The binder covers a mixed surface on the XisI protein of a Nostoc species, where helices bearing aromatic side chains meet acidic loops and a few strand residues.

Target sequence: MDRVDRYRQNVRDFLENFAADDPEAQLIFDNERDRYLVMHNGWRGEYRIYGCAMQLDLIEGKVWIQHNSTEIFIDRELIGRGVAPQDIVLGFRSPSVRERLAAALLKDVGNKP

The starting binder is a nanobody (VHH): EVQLLESGGGLVQAGDSLRLSCAASGRSLRYYSRGWFRQAPGKEREFVAAISYNGVNTYYADSVKGRFTISRDNAKNTVYLQMNSLKPEDTAIYYCAATRWAWRTDDEFGRLAEYWGQGTQVTVSS

A model of the two together, with the target as the first chain:
Amino acid sequence: MDRVDRYRQNVRDFLENFAADDPEAQLIFDNERDRYLVMHNGWRGEYRIYGCAMQLDLIEGKVWIQHNSTEIFIDRELIGRGVAPQDIVLGFRSPSVRERLAAALLKDVGNKP
Amino acid sequence: EVQLLESGGGLVQAGDSLRLSCAASGRSLRYYSRGWFRQAPGKEREFVAAISYNGVNTYYADSVKGRFTISRDNAKNTVYLQMNSLKPEDTAIYYCAATRWAWRTDDEFGRLAEYWGQGTQVTVSS
């Protein structure tokens, strides 16, 4: 299994484990376009519970965290499953913020932990 | 389906310790933040402590910092509250709660909680 196929499996396994045995957590996997979502779809009395819990994409061999409305540290979970840290992209951040984070990491390597 | 059950409450003297447990059944709550709230007679339910799903972050109300410790054991699907140096003002029904939603404040945890226990009484006599 090549690296990108392993990442697909890691993403699916993570989301499946999150949604396991919960009928209000709906998995939506587009394997052709590498879009992997968990949707909240339910009710609390008269309150509609509907929205994206997490969206993970594979884009150009990297795992993009596009949305996270949960308390889960998705990056840490993916790393623990074997996704290389450099292959994780914080897609929920703007491109300019991602550039500043990359620059801050370069300074952090030279300055402190 | 999912049920939370608190245990370990009782009557103790000021200065004593108690350990509360909150066991979950039905399915694993490994991806949930777990927390403790308490409600004294005639008062609103208030936040006591919370622990993130992976145990890395813990949060405490100012009134219990340094005296209470929250921990979790995912293999047992259980969260614990170690309560040391108990005071009469700690007297309350203690409830555990769980959420997997992002929360920013103590009140948000309570509003976002998907599961609540039935409570266990802690009484601290002077």

Residues are numbered sequentially along each chain, without an antibody numbering scheme. All structures and effects on binding here are computed, and none has been measured. Each step mutates the baseline, the best design up to that point.

## Step 1

What does W101->L in the binder's CDR3 do?

It is predicted to leave binding about the same. Tryptophan packs against target H40, and the smaller leucine keeps that contact while also reaching I49. Elsewhere, binder E114 comes close to the like-charged target E24, which may offset any benefit. The baseline keeps W101.

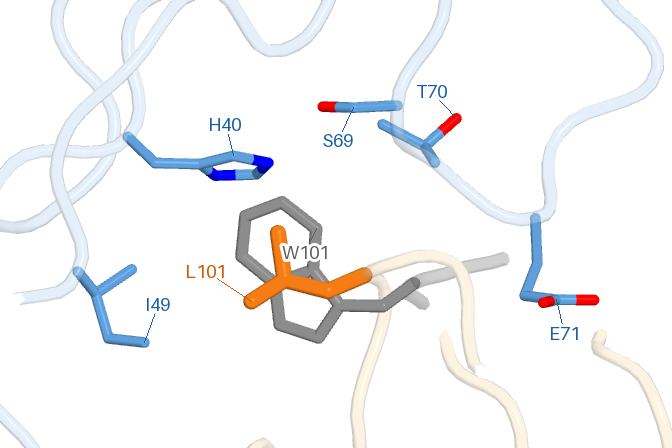
W101->L near target H40 and I49, with the old side chain gray, the new one orange and target residues blue. In every panel, a dashed line is a polar contact in that particular model; the discussion ignores those that don't recur across predictions.

## Step 2

How does Y31->R in CDR1 fare?

This mutation is predicted to impair binding. The tyrosine lies against target F14, N17, F18 and I72, a largely hydrophobic patch. With arginine, the binder cannot be placed reliably. A flexible, charged side chain is probably a poor substitute for a ring here, and Y31 stays.

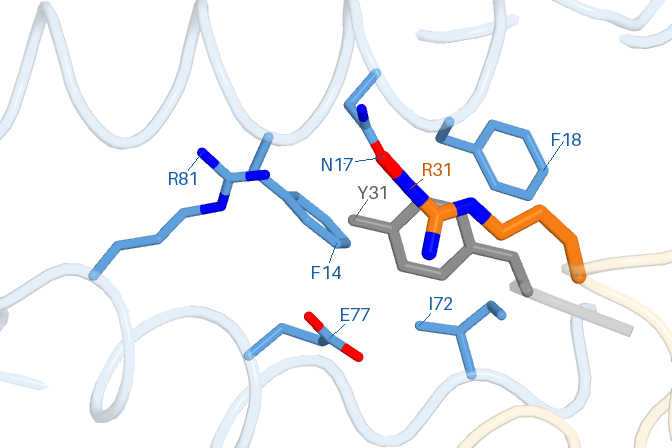
Y31->R with target F14, N17, F18 and I72.

## Step 3

What follows from N54->S in CDR2?

Predicted binding hardly changes. Both small polar residues rest against target F73. Nearby, binder Y53 loses its contacts with target E77 while Y31 picks one up, and other contacts are traded around target A19 to D22. The baseline is unchanged.

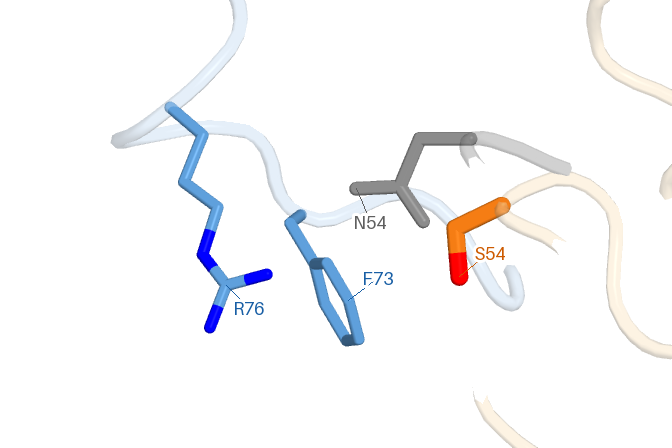
N54->S beside target F73 and R76.

## Step 4

What happens with Y31->G/N57->D, in CDR1 and CDR2?

The pair is predicted to impair binding severely, and no reliable pose emerges. Glycine removes the ring that covers target F14, F18 and I72, while aspartate adds a charge where asparagine only grazes F73. Losing the ring is a plausible cause, but the two effects cannot be separated. Neither mutation is kept.

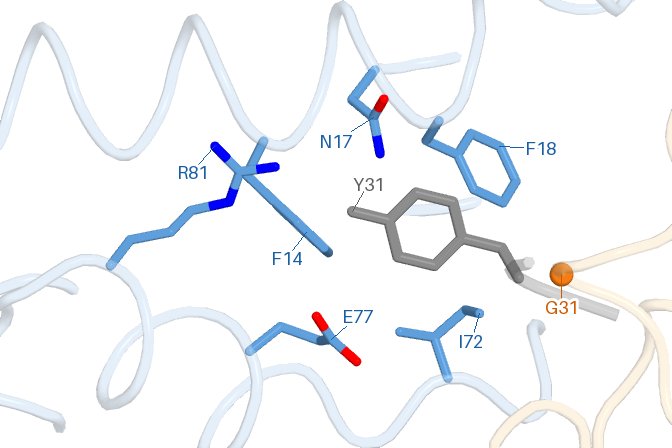
Y31->G with target F14, N17, F18 and I72.

## Step 5

How does the binder respond to S33->F/Y53->A, in CDR1 and CDR2?

Binding is predicted to be impaired. Phenylalanine packs on target E71, which serine only brushes. However, Y53 packs on target E71, I72 and E77 and hydrogen-bonds to E77 and the F73 backbone, whereas alanine just skims I72. CDR3 also loses backbone hydrogen bonds to target S69 and E71. The new ring apparently cannot make up for these losses, and the pair is dropped.

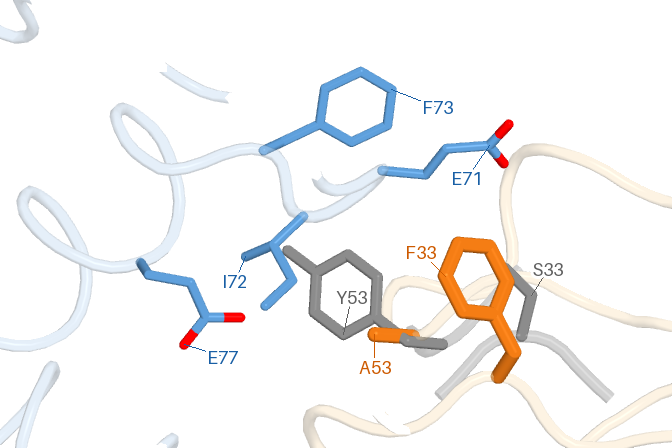
S33->F/Y53->A with target E71, I72, F73 and E77.

## Step 6

What is the effect of Y31->F in CDR1?

The predicted effect on binding is negligible. Phenylalanine covers target F14, N17, F18 and I72 just as tyrosine does, suggesting that the ring does the work and the hydroxyl is dispensable. The baseline retains tyrosine.

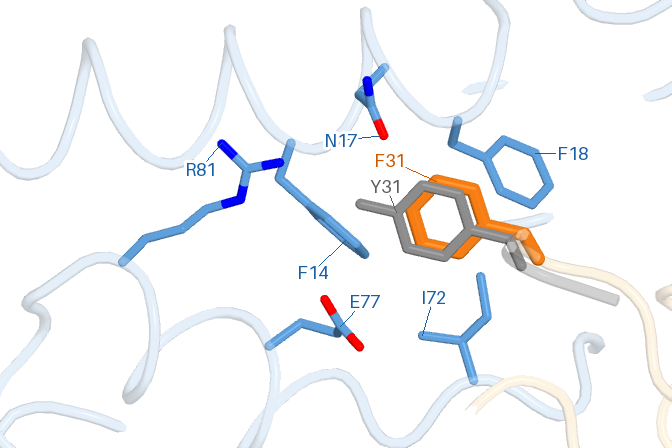
Y31->F against target F14, N17, F18 and I72.

## Step 7

What does N57->F in CDR2 do?

Binding is predicted to stay much as it is. Asparagine has only a glancing contact with target F73, and phenylalanine packs against it. The contacts do not show why this pairing of rings brings no gain. N57 remains.

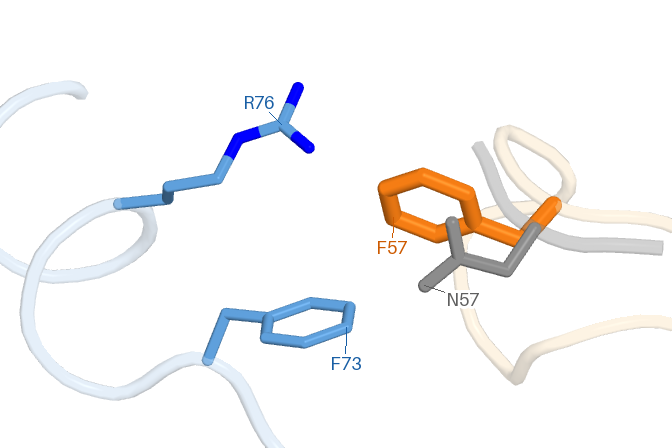
N57->F near target F73 and R76.

## Step 8

How does Y32->S in CDR1 turn out?

It is predicted to impair binding. Tyrosine makes only light contact with target D22, and serine has no stable target contact. Binder W103 also loses its backbone hydrogen bond to target E71. So little direct contact is at stake that the ring may instead help support the binder's loops. Y32 stays.

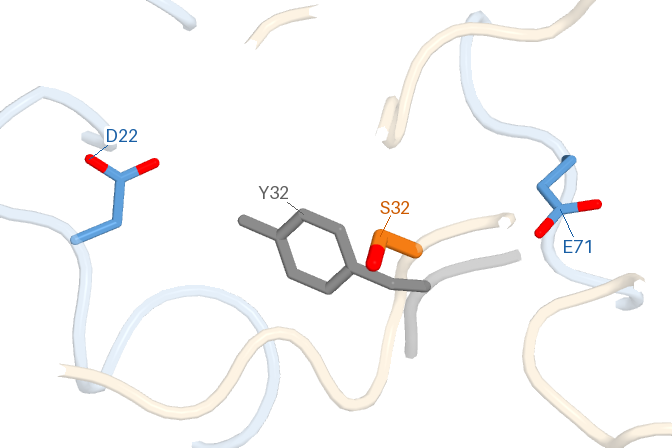
Y32->S with target D22 and E71.

## Step 9

What comes of Y31->I in CDR1?

The prediction is impaired binding, with no dependable placement of the binder. Isoleucine is hydrophobic, but its short, branched shape probably cannot span target F14, N17, F18 and I72 as a flat ring does. It is not adopted.

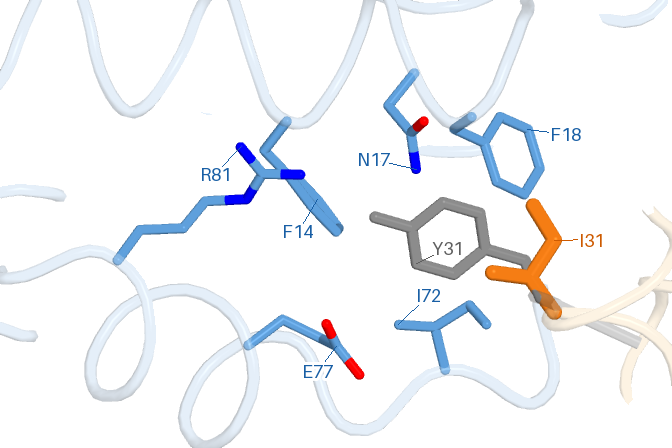
Y31->I with target F14, N17, F18 and I72.

## Step 10

What comes of Y31->W in CDR1?

The prediction is improved binding. Tryptophan keeps the packing on target F14, N17, F18 and I72, extends it to E77, and hydrogen-bonds to both the side chain and backbone of N17. A broader ring with its own hydrogen-bond donor seems to suit this hydrophobic patch and its polar rim. Binder W101 also gains contact with target S69. W31 joins the baseline.

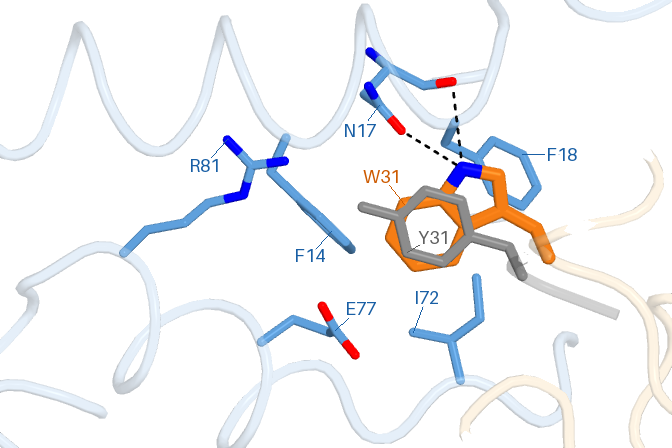
Y31->W against target F14, N17, F18, I72 and E77.

## Step 11

What happens with W31->Y/W103->P, in CDR1 and CDR3?

Predicted binding is about level with the baseline. Tyrosine gives up the hydrogen bonds to target N17 but makes one to E77. Proline packs on target E71, which W103 only grazes in this baseline. The pose shifts, with binder R27 leaving target D21 and D22 and binder Y59 hydrogen-bonding to E71. Proline or the shift may compensate for the smaller ring, but neither is tested alone. W31 and W103 stay.

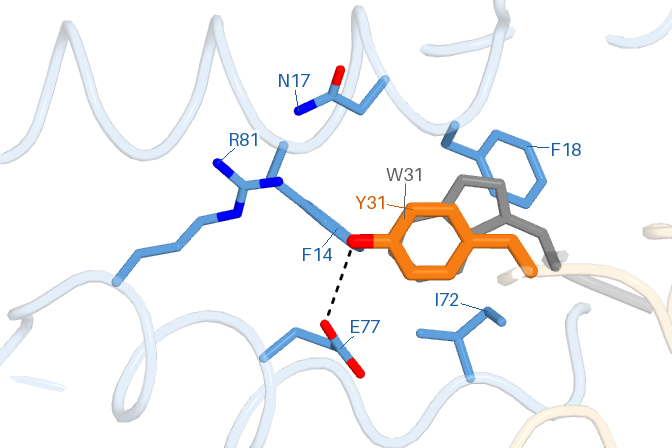
W31->Y with target F14, N17, F18, I72 and E77.

## Step 12

How does W101->P in CDR3 fare?

It is predicted to impair binding. Tryptophan packs on target H40 and S69, whereas proline sits against F18, T70, E71 and I72. The binder moves, and its Y53 loses packing on target F73 and its hold on E77. Proline's constrained backbone may reshape CDR3 at the expense of CDR2 contacts. The mutation is discarded.

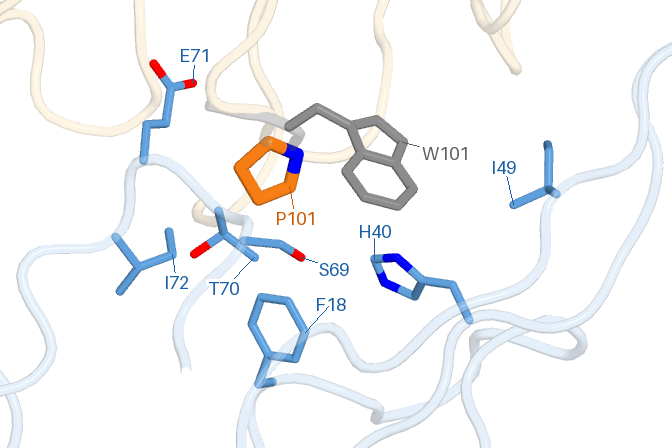
W101->P with target F18, H40, S69, T70, E71 and I72.

## Step 13

What is the effect of E114->P in CDR3?

Binding is predicted to be essentially unchanged. Glutamate packs on target R44 and forms a salt bridge with it, while proline hardly reaches it. Binder Y53 also loses packing on target E71. The salt bridge therefore seems to offer little net benefit. The baseline keeps E114.

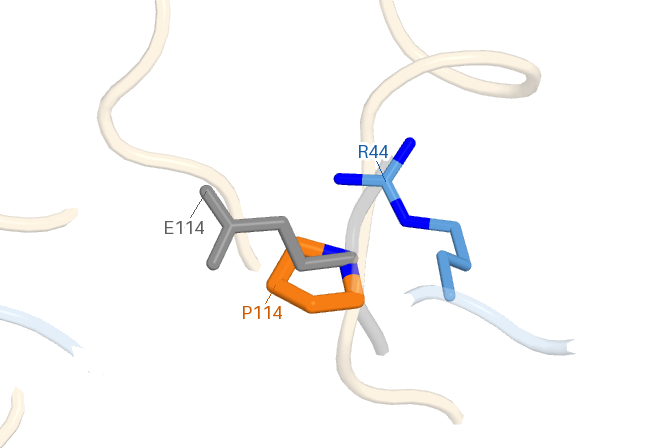
E114->P beside target R44.

## Step 14

What follows from W101->L/E114->Q, both in CDR3?

Together they are predicted to improve binding greatly. Leucine keeps target H40 and trades S69 for the hydrophobic I49. Glutamine gives up the salt bridge but still packs on target R44, and now also packs on E24 and hydrogen-bonds to D22 and E24. A neutral amide can donate hydrogen bonds to acids that would repel glutamate. Binder R27, Y32 and R100 also gain contacts with target D21 or D22.

Leucine alone is neutral in step 1, which points to glutamine or the combination, though that baseline differs and glutamine is never tested alone. Both mutations enter the baseline.

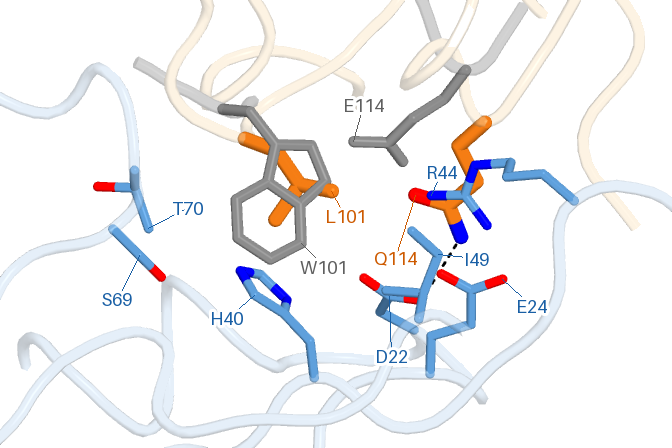
W101->L/E114->Q with target D22, E24, H40, R44 and I49.

## Step 15

How does Y115->R in CDR3 turn out?

It is predicted to impair binding sharply. Tyrosine only brushes target D22, and arginine makes no lasting target contact despite its complementary charge. The neighboring binder Q114 loses its hydrogen bond to D22. Tyrosine may help position this end of CDR3, but the contacts do not fully explain so large an effect. Y115 stays.

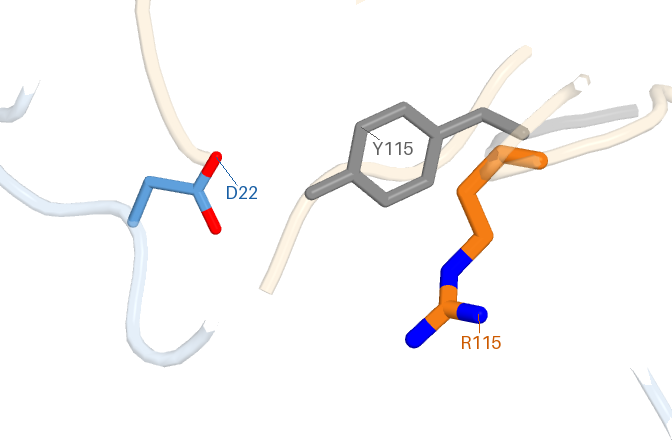
Y115->R near target D22.

## Step 16

What does R100->K in CDR3 do?

It is predicted to improve binding. Lysine preserves the salt bridge to target D22, the packing on F18 and the hydrogen bond to the F18 backbone. Packing on D22 disappears, as do the backbone hydrogen bonds from binder positions 100 and 103 to target E71. These losses do not explain the gain, although the slimmer cation may fit more easily. K100 is carried forward.

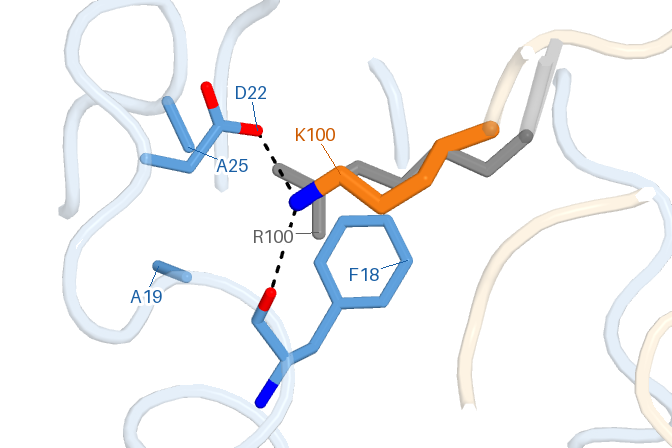
R100->K with target F18, A19, D22 and A25.

## Step 17

What happens with Y59->H in CDR2?

Predicted binding stays about where it is. Tyrosine only skims target E71 and histidine has no persistent target contact, which suggests a peripheral position. Binder W103 regains its backbone hydrogen bond to E71 without evident benefit. Y59 remains.

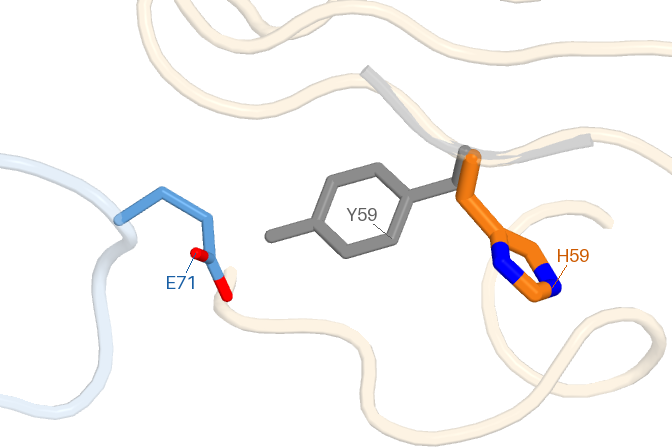
Y59->H near target E71.

## Step 18

How does the binder respond to L101->W/Q114->E in CDR3?

The pair is predicted to impair binding heavily. Tryptophan packs on target H40, A53 and S69 but loses I49. Glutamate loses the hydrogen bond to target D22 and the packing on E24, and only grazes H40 and R44, with no salt bridge. This mirrors step 14 and supports the leucine and glutamine pair without separating their roles. L101 and Q114 stay.

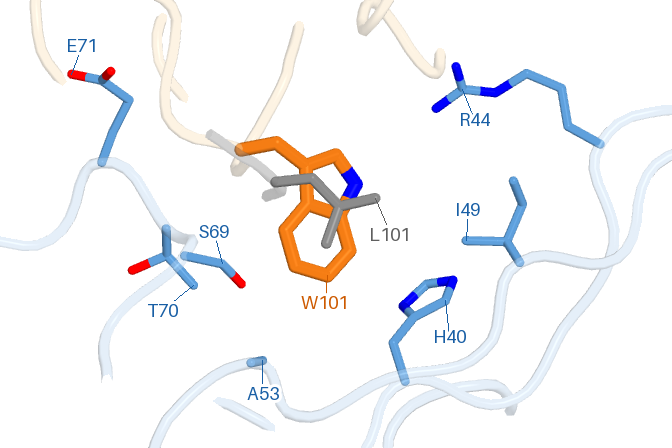
L101->W with target H40, I49, A53 and S69.

## Step 19

What is the effect of R27->W/Y53->I, in CDR1 and CDR2?

Binding is predicted to be strongly impaired. Tryptophan still packs on target D21 but loses arginine's hydrogen bond to that backbone and its salt bridge to D22. Isoleucine packs on target E71 and I72 and makes a backbone hydrogen bond to E71, but lacks tyrosine's bonds to F73 and E77. Binder A102 also loses target S69 and T70. Either mutation could be responsible, and neither is kept.

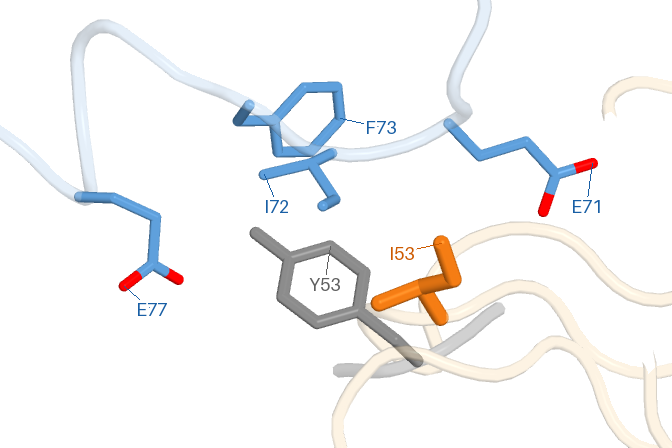
Y53->I with target E71, I72, F73 and E77.

## The resulting design

The best design is the baseline from step 16, carrying Y31->W/R100->K/W101->L/E114->Q. Its interface is modelled with confidence, and it is predicted to bind far better than the starting nanobody.

Final sequence: EVQLLESGGGLVQAGDSLRLSCAASGRSLRWYSRGWFRQAPGKEREFVAAISYNGVNTYYADSVKGRFTISRDNAKNTVYLQMNSLKPEDTAIYYCAATKLAWRTDDEFGRLAQYWGQGTQVTVSS

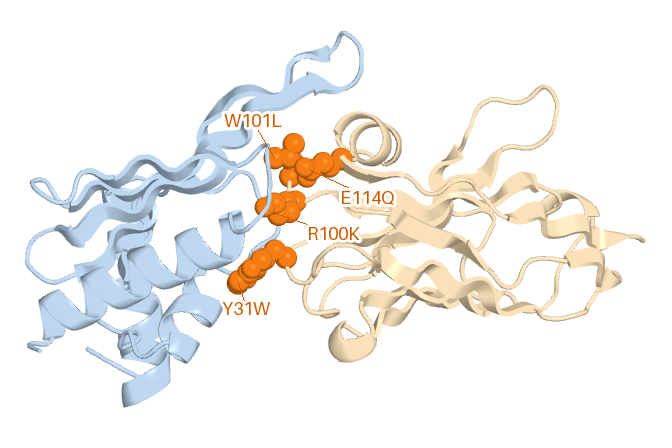
The final complex, with the target pale blue, the binder pale orange and the side chains that differ from the start as orange spheres.

## What this target wants

The predictions favor an aromatic ring at binder position 31 over target F14, F18 and I72, preferably tryptophan, which also hydrogen-bonds to N17. Binder Y53 appears to be another anchor, combining packing with hydrogen bonds to target E77 and the F73 backbone, though it is only replaced alongside other mutations.

Around the target's acidic D21, D22 and E24, the predictions favor well-placed cations and hydrogen-bond donors: lysine over arginine at binder position 100, the retained R27, and glutamine at 114 paired with leucine at 101, which packs on target H40 and I49. The substitutions tried singly at binder positions 54, 57 and 59 make little difference.

The predictions argue against non-aromatic residues at 31, proline at 101, and a return to W101 with E114. They also favor keeping binder Y32 and Y115, whose light contacts with the target understate the predicted cost of replacing them.